# Fitting a minibinder to a bacterial mRNA-degrading endonuclease

A tryptophan on a β-strand marks the binding site on our target, a bacterial mRNA-degrading endonuclease. We begin with an 82-residue helical minibinder.

Target sequence: MVNKNNSKATAKTKKYIPEKGDFIWVEFNPTKGHEQSGYRPAIVITPYENNSVTGLAVVCPITSKVKKYIFEVAFNSTEISGAILVDQLRSIDIKNRKIKFIEKASNKTIADTVGKALALIGS

Starting binder: MDENVEKSVRLYRSGKMDYEAFGMWLLDILSGIESVEEKERILEELVRRGLISEKIARLILRFSETGESLEIFDAEFKRLSQ

Here is the predicted structure of the unmutated complex.
């Protein structure tokens, strides 16, 4: 029944599973207390298949401030613009974290991001 | 109005961004603006449009100028949003 209202409504129990190339809003530091929480936009770099099975996704945070350093990917998309901070990539728990889809990144932005992640790690 | 601010307003109005995310992203955007007068103009307009409270606007302005801890910003944002 998840798809009967797929244009305008999400079933209460439906869980969005982030996919490679999704720009998302995500809470990076979910808290069990009341004093600490942080939301940042991010791009997802691990594929749906990994994310759905593991309950984890690797993401890179995004800033609005473009400084053009080596592990930054600048982009200008319809809903959001800024720079992807590839050197700040991290694995996040997608089951227990508030996540909202923004838009899909362009193929060029995805390729540039993944390429810099590989360079960071040492391909 | 700053292009990234207007994009974030559309995201907030559409429900793709909740209030806390909206506040955090506004702080990020305004931290990249040098002119305090321009920041004030942007924040005043967002208050007039009913998108943020005056208390939240002052918080964002303060943190955009001082660079204080984002942990403190988030705690104060939540307190002022109750």

All structures here are computer models, and every outcome is predicted from them, not measured. Each design makes substitutions in the best binder so far, called the incumbent. Take care with Trp25, since each chain has one.

## 1. p.Met24Phe, p.Trp25Tyr, p.Asp28Asn

The binder with p.Met24Phe, p.Trp25Tyr and p.Asp28Asn is predicted to underperform the incumbent badly. In the starting helix 2, Met24 grazes the target, Trp25 nestles against a patch including target Trp25, Pro41 and Ile62, and Asp28 bonds with target Thr63, Ser64 and Lys65. The variant cannot be placed reliably, and this design alone cannot assign blame.

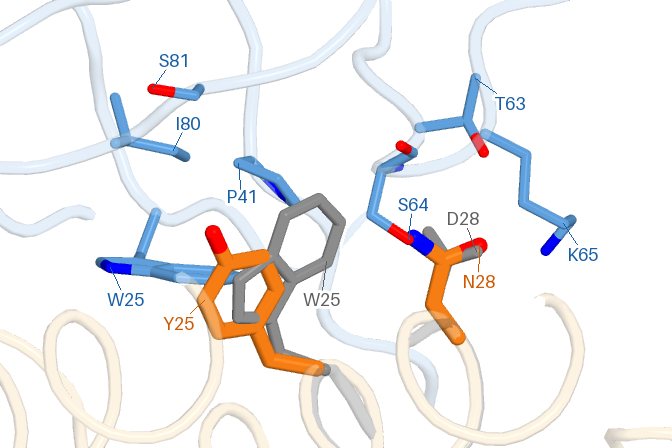
Substitutions p.Trp25Tyr and p.Asp28Asn overlaid on the earlier pose, with old side chains gray, new ones orange, and target residues, including Trp25, Ser64 and Lys65, blue. Only one of the repeated predictions is pictured each time, with dashes for its possible hydrogen bonds; the description keeps to bonds found in a majority of the models.

## 2. p.Tyr19Phe

Against the target, the p.Tyr19Phe variant is expected to perform on par with the incumbent, which stays. Neither ring makes a lasting contact from this helix 2 position, so the hydroxyl seems dispensable. Binder Asp74 stops resting on target Ser37, at no evident cost.

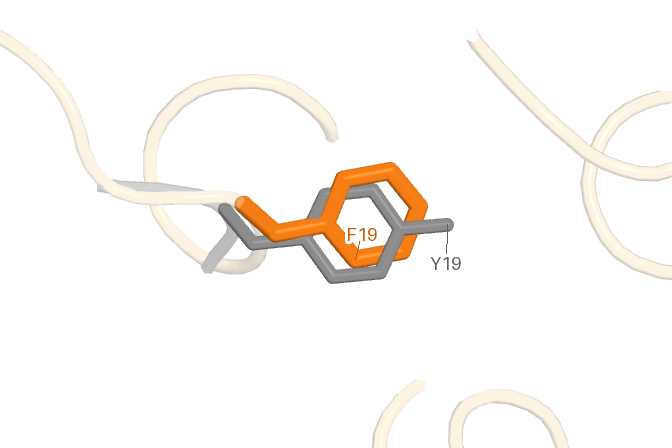
Substitution p.Tyr19Phe, with no target residue near enough to draw.

## 3. p.Met24Phe

On its own, p.Met24Phe stabilizes the modelled complex and is carried forward. Where methionine only brushes target Gly38 and Tyr39, phenylalanine lies against both, probably because a flat, rigid ring covers that surface better. Elsewhere, binder Lys16 gains a salt bridge to target Glu79, while binder Leu11 and Asp74 lose their packing against target Ile102 and Ser37, respectively.

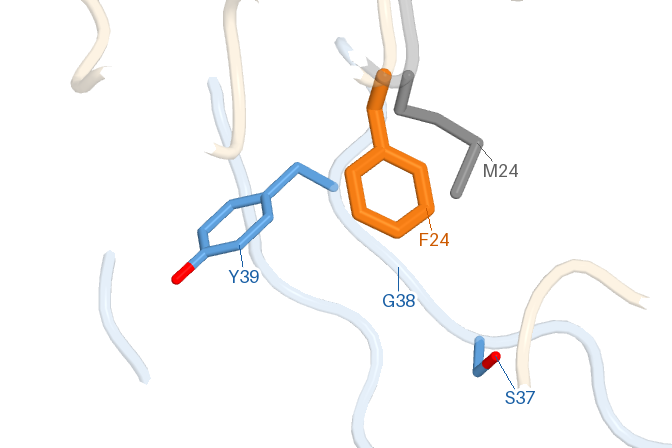
Substitution p.Met24Phe beside target Ser37, Gly38 and Tyr39.

## 4. p.Asp28Arg

With p.Asp28Arg, predicted affinity falls far below the incumbent's. Binder Asp28 hydrogen-bonds to target Thr63 and Ser64 and pairs with the positive charge of Lys65. Arginine is longer and reverses the charge, which may explain why no dependable binding mode emerges.

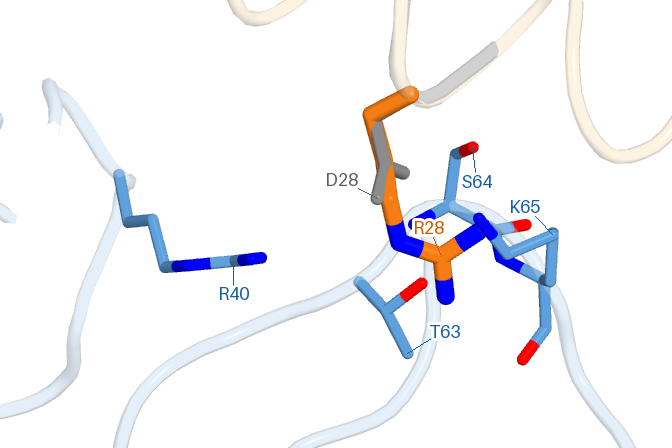
Substitution p.Asp28Arg overlaid on the earlier pose, near target Arg40, Thr63, Ser64 and Lys65.

## 5. p.Met17Ile

Incorporating p.Met17Ile is predicted to boost affinity, making this the new incumbent. This binder loop residue leans on target Trp25 both before and after, so the contacts do not explain the gain. Possibly the stiffer, β-branched isoleucine steadies the loop.

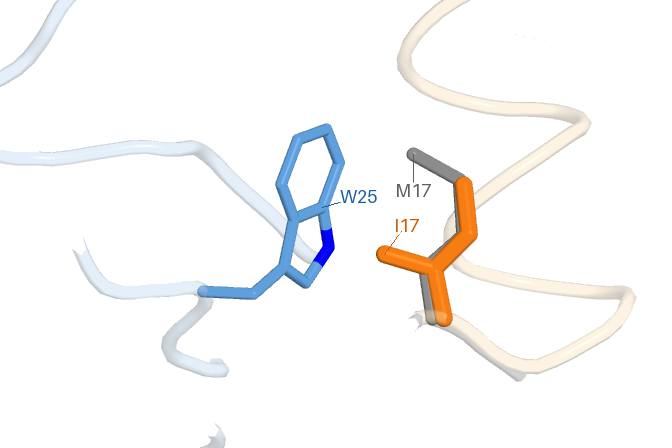
Substitution p.Met17Ile beside target Trp25.

## 6. p.Lys16Asn

The binder with p.Lys16Asn is computed to underperform the incumbent. From the same loop, Lys16 forms a salt bridge with target Glu79 and a hydrogen bond to the backbone of target Ile102. Asparagine, neutral and apparently too short, loses both and merely skims target Trp25 and Lys100.

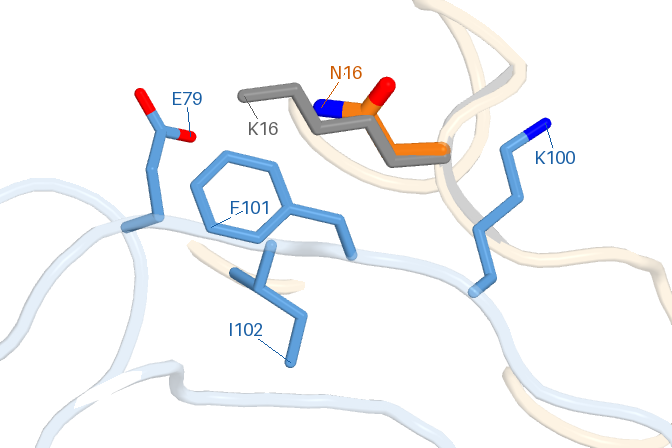
Substitution p.Lys16Asn near target Glu79, Lys100 and Ile102.

## 7. p.Asp28Trp

Against the target, the p.Asp28Trp variant is predicted to perform far worse than the incumbent. By now, binder Asp28 pairs with target Arg40 as well as Lys65. A bulky, neutral indole can form neither salt bridge, and the variant's placement is uncertain.

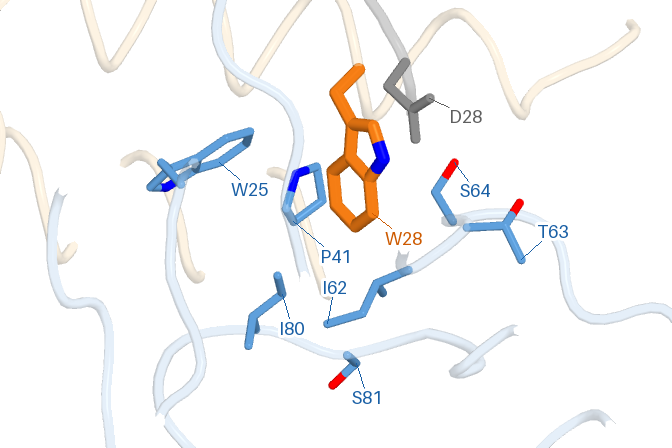
Substitution p.Asp28Trp with target Trp25, Pro41, Thr63 and Ser64.

## 8. p.Leu11Asn

The substitution p.Leu11Asn strongly destabilizes the modelled complex. Leucine, in helix 1, rests against target Glu79, whereas asparagine hydrogen-bonds to that residue's backbone. Meanwhile, binder Lys16 loses its bond to target Ile102. The new hydrogen bond seems a poor trade for these contacts, perhaps because an amide must shed water to make it.

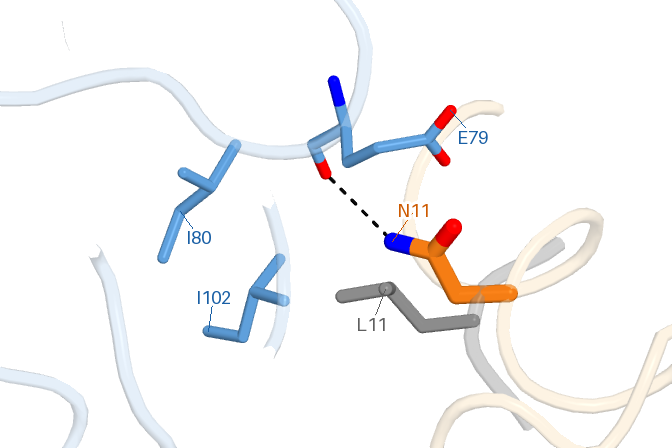
Substitution p.Leu11Asn near target Glu79, Ile80 and Ile102.

## 9. p.Trp25Tyr

With p.Trp25Tyr alone, predicted affinity is greatly diminished versus the incumbent. The binder's indole spans target Trp25, Pro41, Ile62, Thr63 and Ser64. Tyrosine yields no trustworthy pose, suggesting that a single ring with a polar tip cannot fill this patch. This substitution may have been enough to sink design 1.

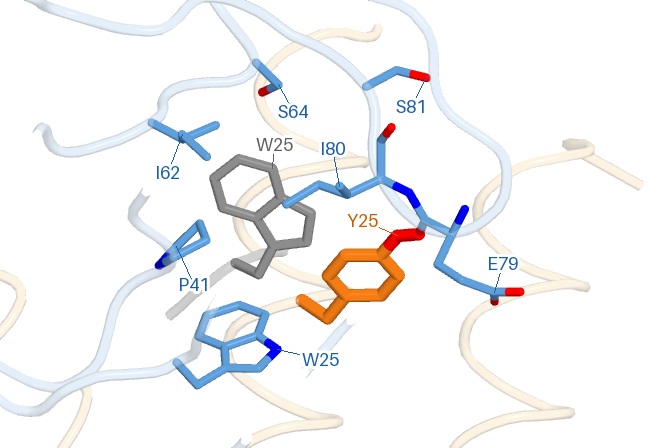
Substitution p.Trp25Tyr with target Trp25, Pro41, Ile62 and Ile80.

## 10. p.Gly32Pro

Incorporating p.Gly32Pro is expected to reduce affinity. Proline presses against target Lys65, which glycine hardly reaches, but the backbone of binder Ile29 loses its hydrogen bond to target Ser64. Proline lacks an amide hydrogen and may distort the end of helix 2.

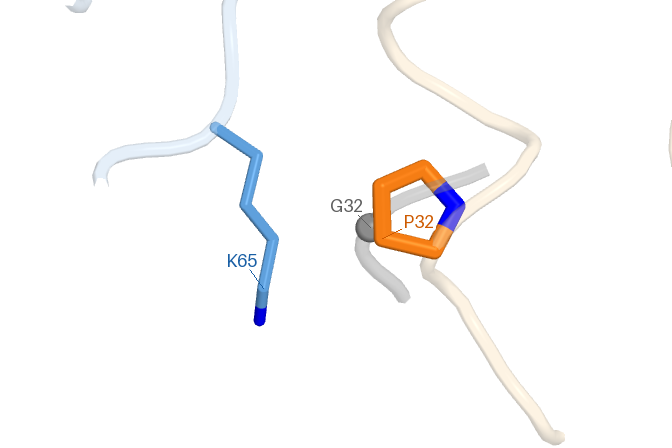
Substitution p.Gly32Pro beside target Lys65.

## 11. p.Lys7Ile, p.Leu11Tyr, p.Ile29Val

The binder with p.Lys7Ile, p.Leu11Tyr and p.Ile29Val is predicted to trail the incumbent by a wide margin. In helix 1, Lys7 hydrogen-bonds to target Asn76, Ser81 and the Ser77 backbone, which isoleucine's side chain cannot do. The other substitutions alter residues touching target Glu79 and Ser64. No reliable pose emerges, and any of the three could contribute.

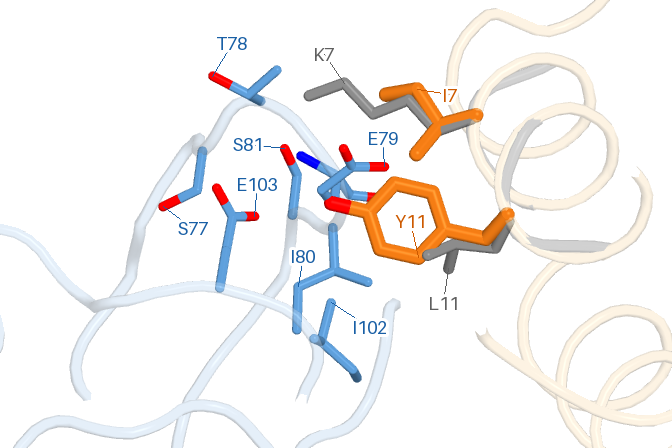
Substitutions p.Lys7Ile and p.Leu11Tyr overlaid on the earlier pose, near target Ser77, Glu79, Ser81 and Ile102.

## 12. p.Arg10Glu, p.Ala21Ser, p.Asp28Ser

Against the target, the variant with p.Arg10Glu, p.Ala21Ser and p.Asp28Ser is computed to perform far worse than the incumbent. Binder Arg10 only grazes target Thr78, while binder Ala21 tucks against target Trp25 and Tyr39. Losing the Asp28 charge is a plausible cause, but the effects are entangled and the pose is unresolved.

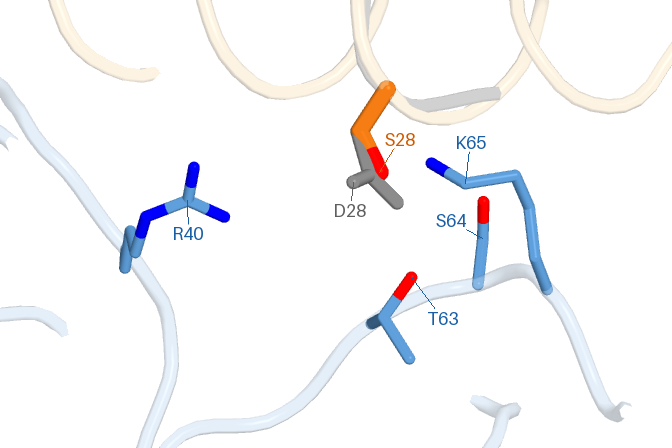
Substitution p.Asp28Ser overlaid on the earlier pose, near target Arg40, Ser64 and Lys65.

## 13. p.Leu70Asn

The substitution p.Leu70Asn leaves the predicted stability of the complex about unchanged and is not kept. Leucine, in helix 5, lightly touches target Ser37 and Arg40. Asparagine bonds to Ser37 through its own backbone, so this position appears to tolerate a polar residue.

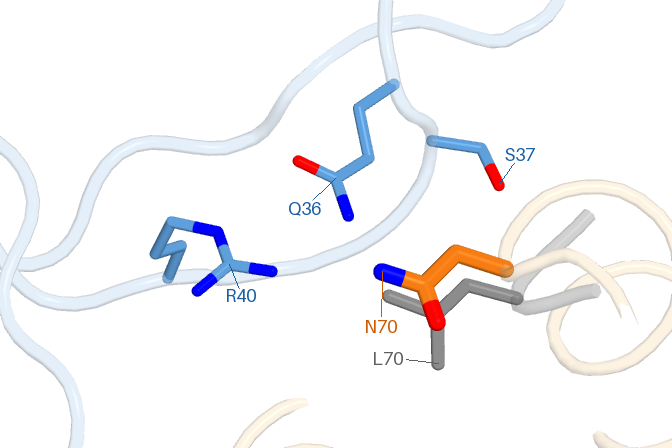
Substitution p.Leu70Asn near target Gln36, Ser37 and Arg40.

## 14. p.Asn4Glu, p.Trp25Arg, p.Arg62Ile

With p.Asn4Glu, p.Trp25Arg and p.Arg62Ile, computed affinity drops far below the incumbent's. Binder Asn4 scarcely meets target Ser64 and Ser81, and binder Arg62 has no stable contact. Suspicion therefore falls on swapping the indole for a charge at a largely nonpolar patch, though that change is not isolated and the pose is doubtful.

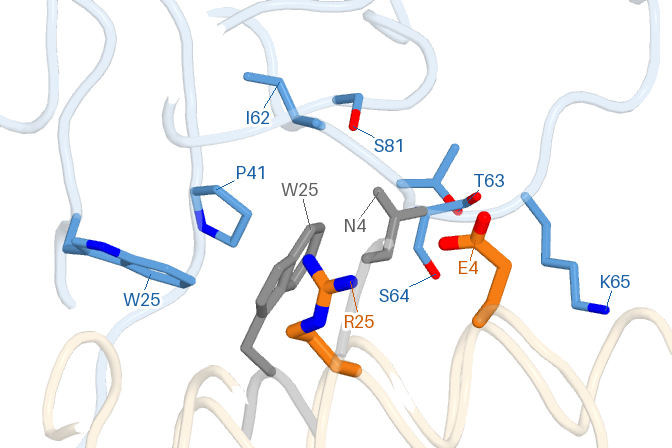
Substitutions p.Trp25Arg and p.Asn4Glu with target Trp25, Pro41, Ser64 and Ser81.

## 15. p.Asp28Lys

Incorporating p.Asp28Lys is predicted to reduce affinity sharply. Like arginine, lysine would bring a positive charge toward target Arg40 and Lys65, and it gives no convincing pose. Every replacement tried here removes the carboxylate, which is the simplest shared explanation.

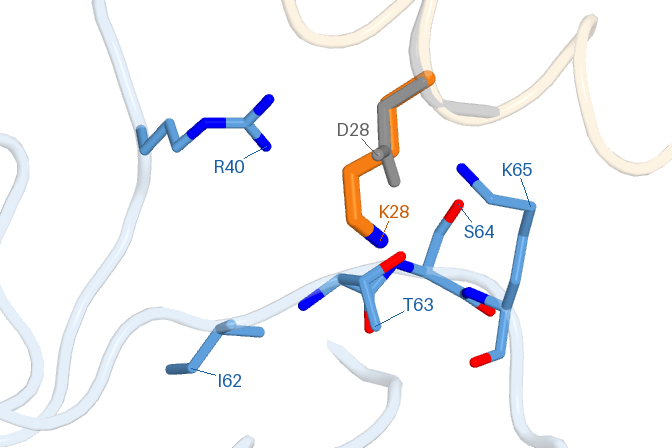
Substitution p.Asp28Lys overlaid on the earlier pose, near target Arg40, Thr63 and Lys65.

## 16. p.Ala21Arg, p.Trp25Tyr, p.Glu71Gln

The binder with p.Ala21Arg, p.Trp25Tyr and p.Glu71Gln is expected to underperform the incumbent severely. Its placement is unclear, as with the tyrosine alone. Arginine might also crowd target Trp25 and Tyr39 where alanine fits, while binder Glu71 has only a faint contact with target Ser37 to lose.

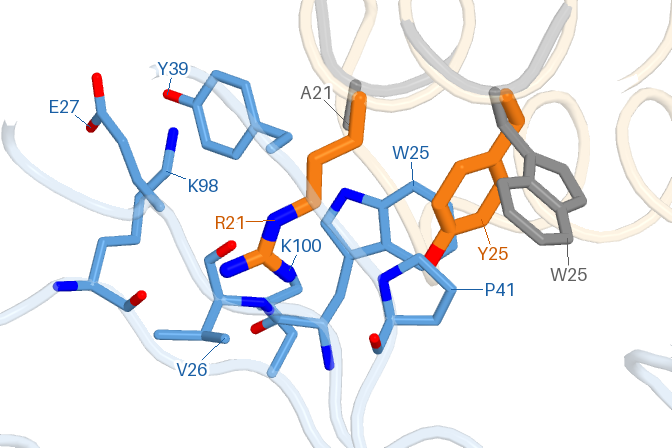
Substitutions p.Trp25Tyr and p.Ala21Arg overlaid on the earlier pose, near target Trp25, Tyr39 and Pro41.

## 17. p.Ala21Leu, p.Trp25Asp, p.Leu70Met

Against the target, the variant with p.Ala21Leu, p.Trp25Asp and p.Leu70Met is predicted to perform far worse than the incumbent. It has no well-defined pose. A small, charged aspartate is unlikely to replace the indole's broad packing, although extra bulk at binder position 21 or the peripheral methionine could also matter.

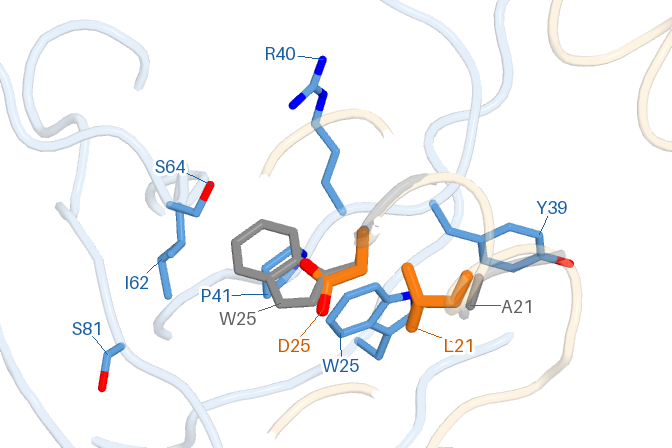
Substitutions p.Trp25Asp and p.Ala21Leu overlaid on the earlier pose, near target Trp25, Tyr39, Pro41 and Ile62.

## 18. p.Gly32Glu

The substitution p.Gly32Glu greatly destabilizes the modelled complex. Glutamate lies against target Lys65 and gains a salt bridge to target Lys67, but binder Asp28 loses its own bridge to Lys65. As with proline, a larger residue here seems to disturb a more valuable contact nearby.

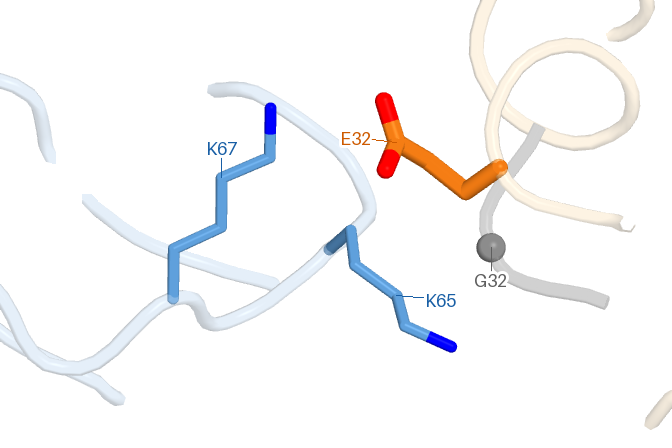
Substitution p.Gly32Glu beside target Lys65 and Lys67.

## 19. p.Ile33Lys, p.Leu70Asp, p.Arg79Glu

With p.Ile33Lys, p.Leu70Asp and p.Arg79Glu, predicted affinity improves over the incumbent, and all three are kept. Binder Asp70 hydrogen-bonds to target Ser37 and forms a salt bridge with target Arg40, which the neutral asparagine of design 13 cannot. Binder Leu11 regains target Ile102, and binder Asp74 no longer sits near the like-charged target Glu27.

Binder positions 33, in a loop, and 79, in helix 5, make no lasting contact before or after. Asp70 is thus the likeliest contributor, but it is never tested alone.

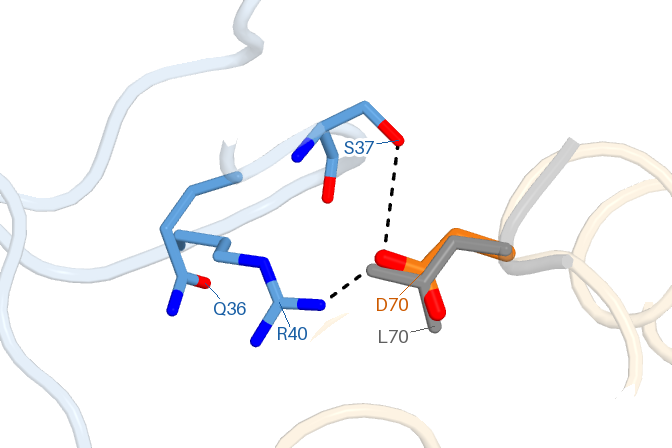
Substitution p.Leu70Asp near target Gln36, Ser37 and Arg40.

## What this target wants from a binder

Design 19 is the best overall, combining p.Met17Ile, p.Met24Phe, p.Ile33Lys, p.Leu70Asp and p.Arg79Glu. It is predicted to bind far better than the start, through a confidently modelled interface.

Final binder: MDENVEKSVRLYRSGKIDYEAFGFWLLDILSGKESVEEKERILEELVRRGLISEKIARLILRFSETGESDEIFDAEFKELSQ

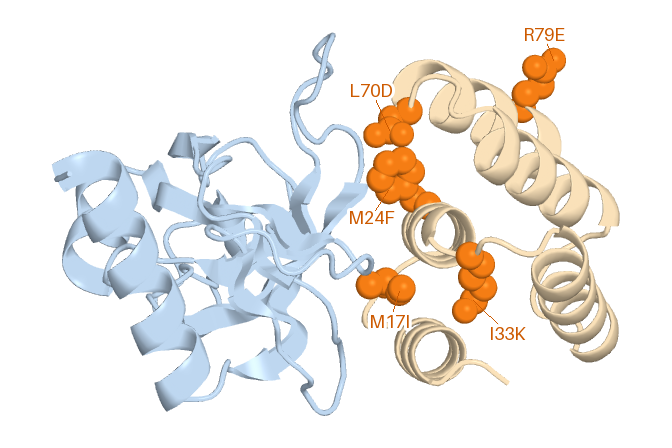
The final complex, with the target pale blue, the binder pale orange and side chains that differ from the start as orange spheres.

The predictions favor two anchors on binder helix 2: tryptophan at 25 for the patch around target Trp25, Pro41 and Ile62, and aspartate at 28 for target Arg40, Thr63, Ser64 and Lys65. Nearby, they prefer isoleucine at 17 and phenylalanine at 24 to methionine, with the phenyl ring resting on target Arg40 in the final model. Binder Ala21 stays small, though it is only ever changed alongside an anchor.

Around this core, the models favor binder lysines at 7 and 16 for hydrogen bonds, leucine at 11 for packing, glycine at 32, and probably aspartate at 70 facing target Arg40. They disfavor replacing either anchor, even tryptophan with tyrosine, and adding new contacts at the expense of established ones.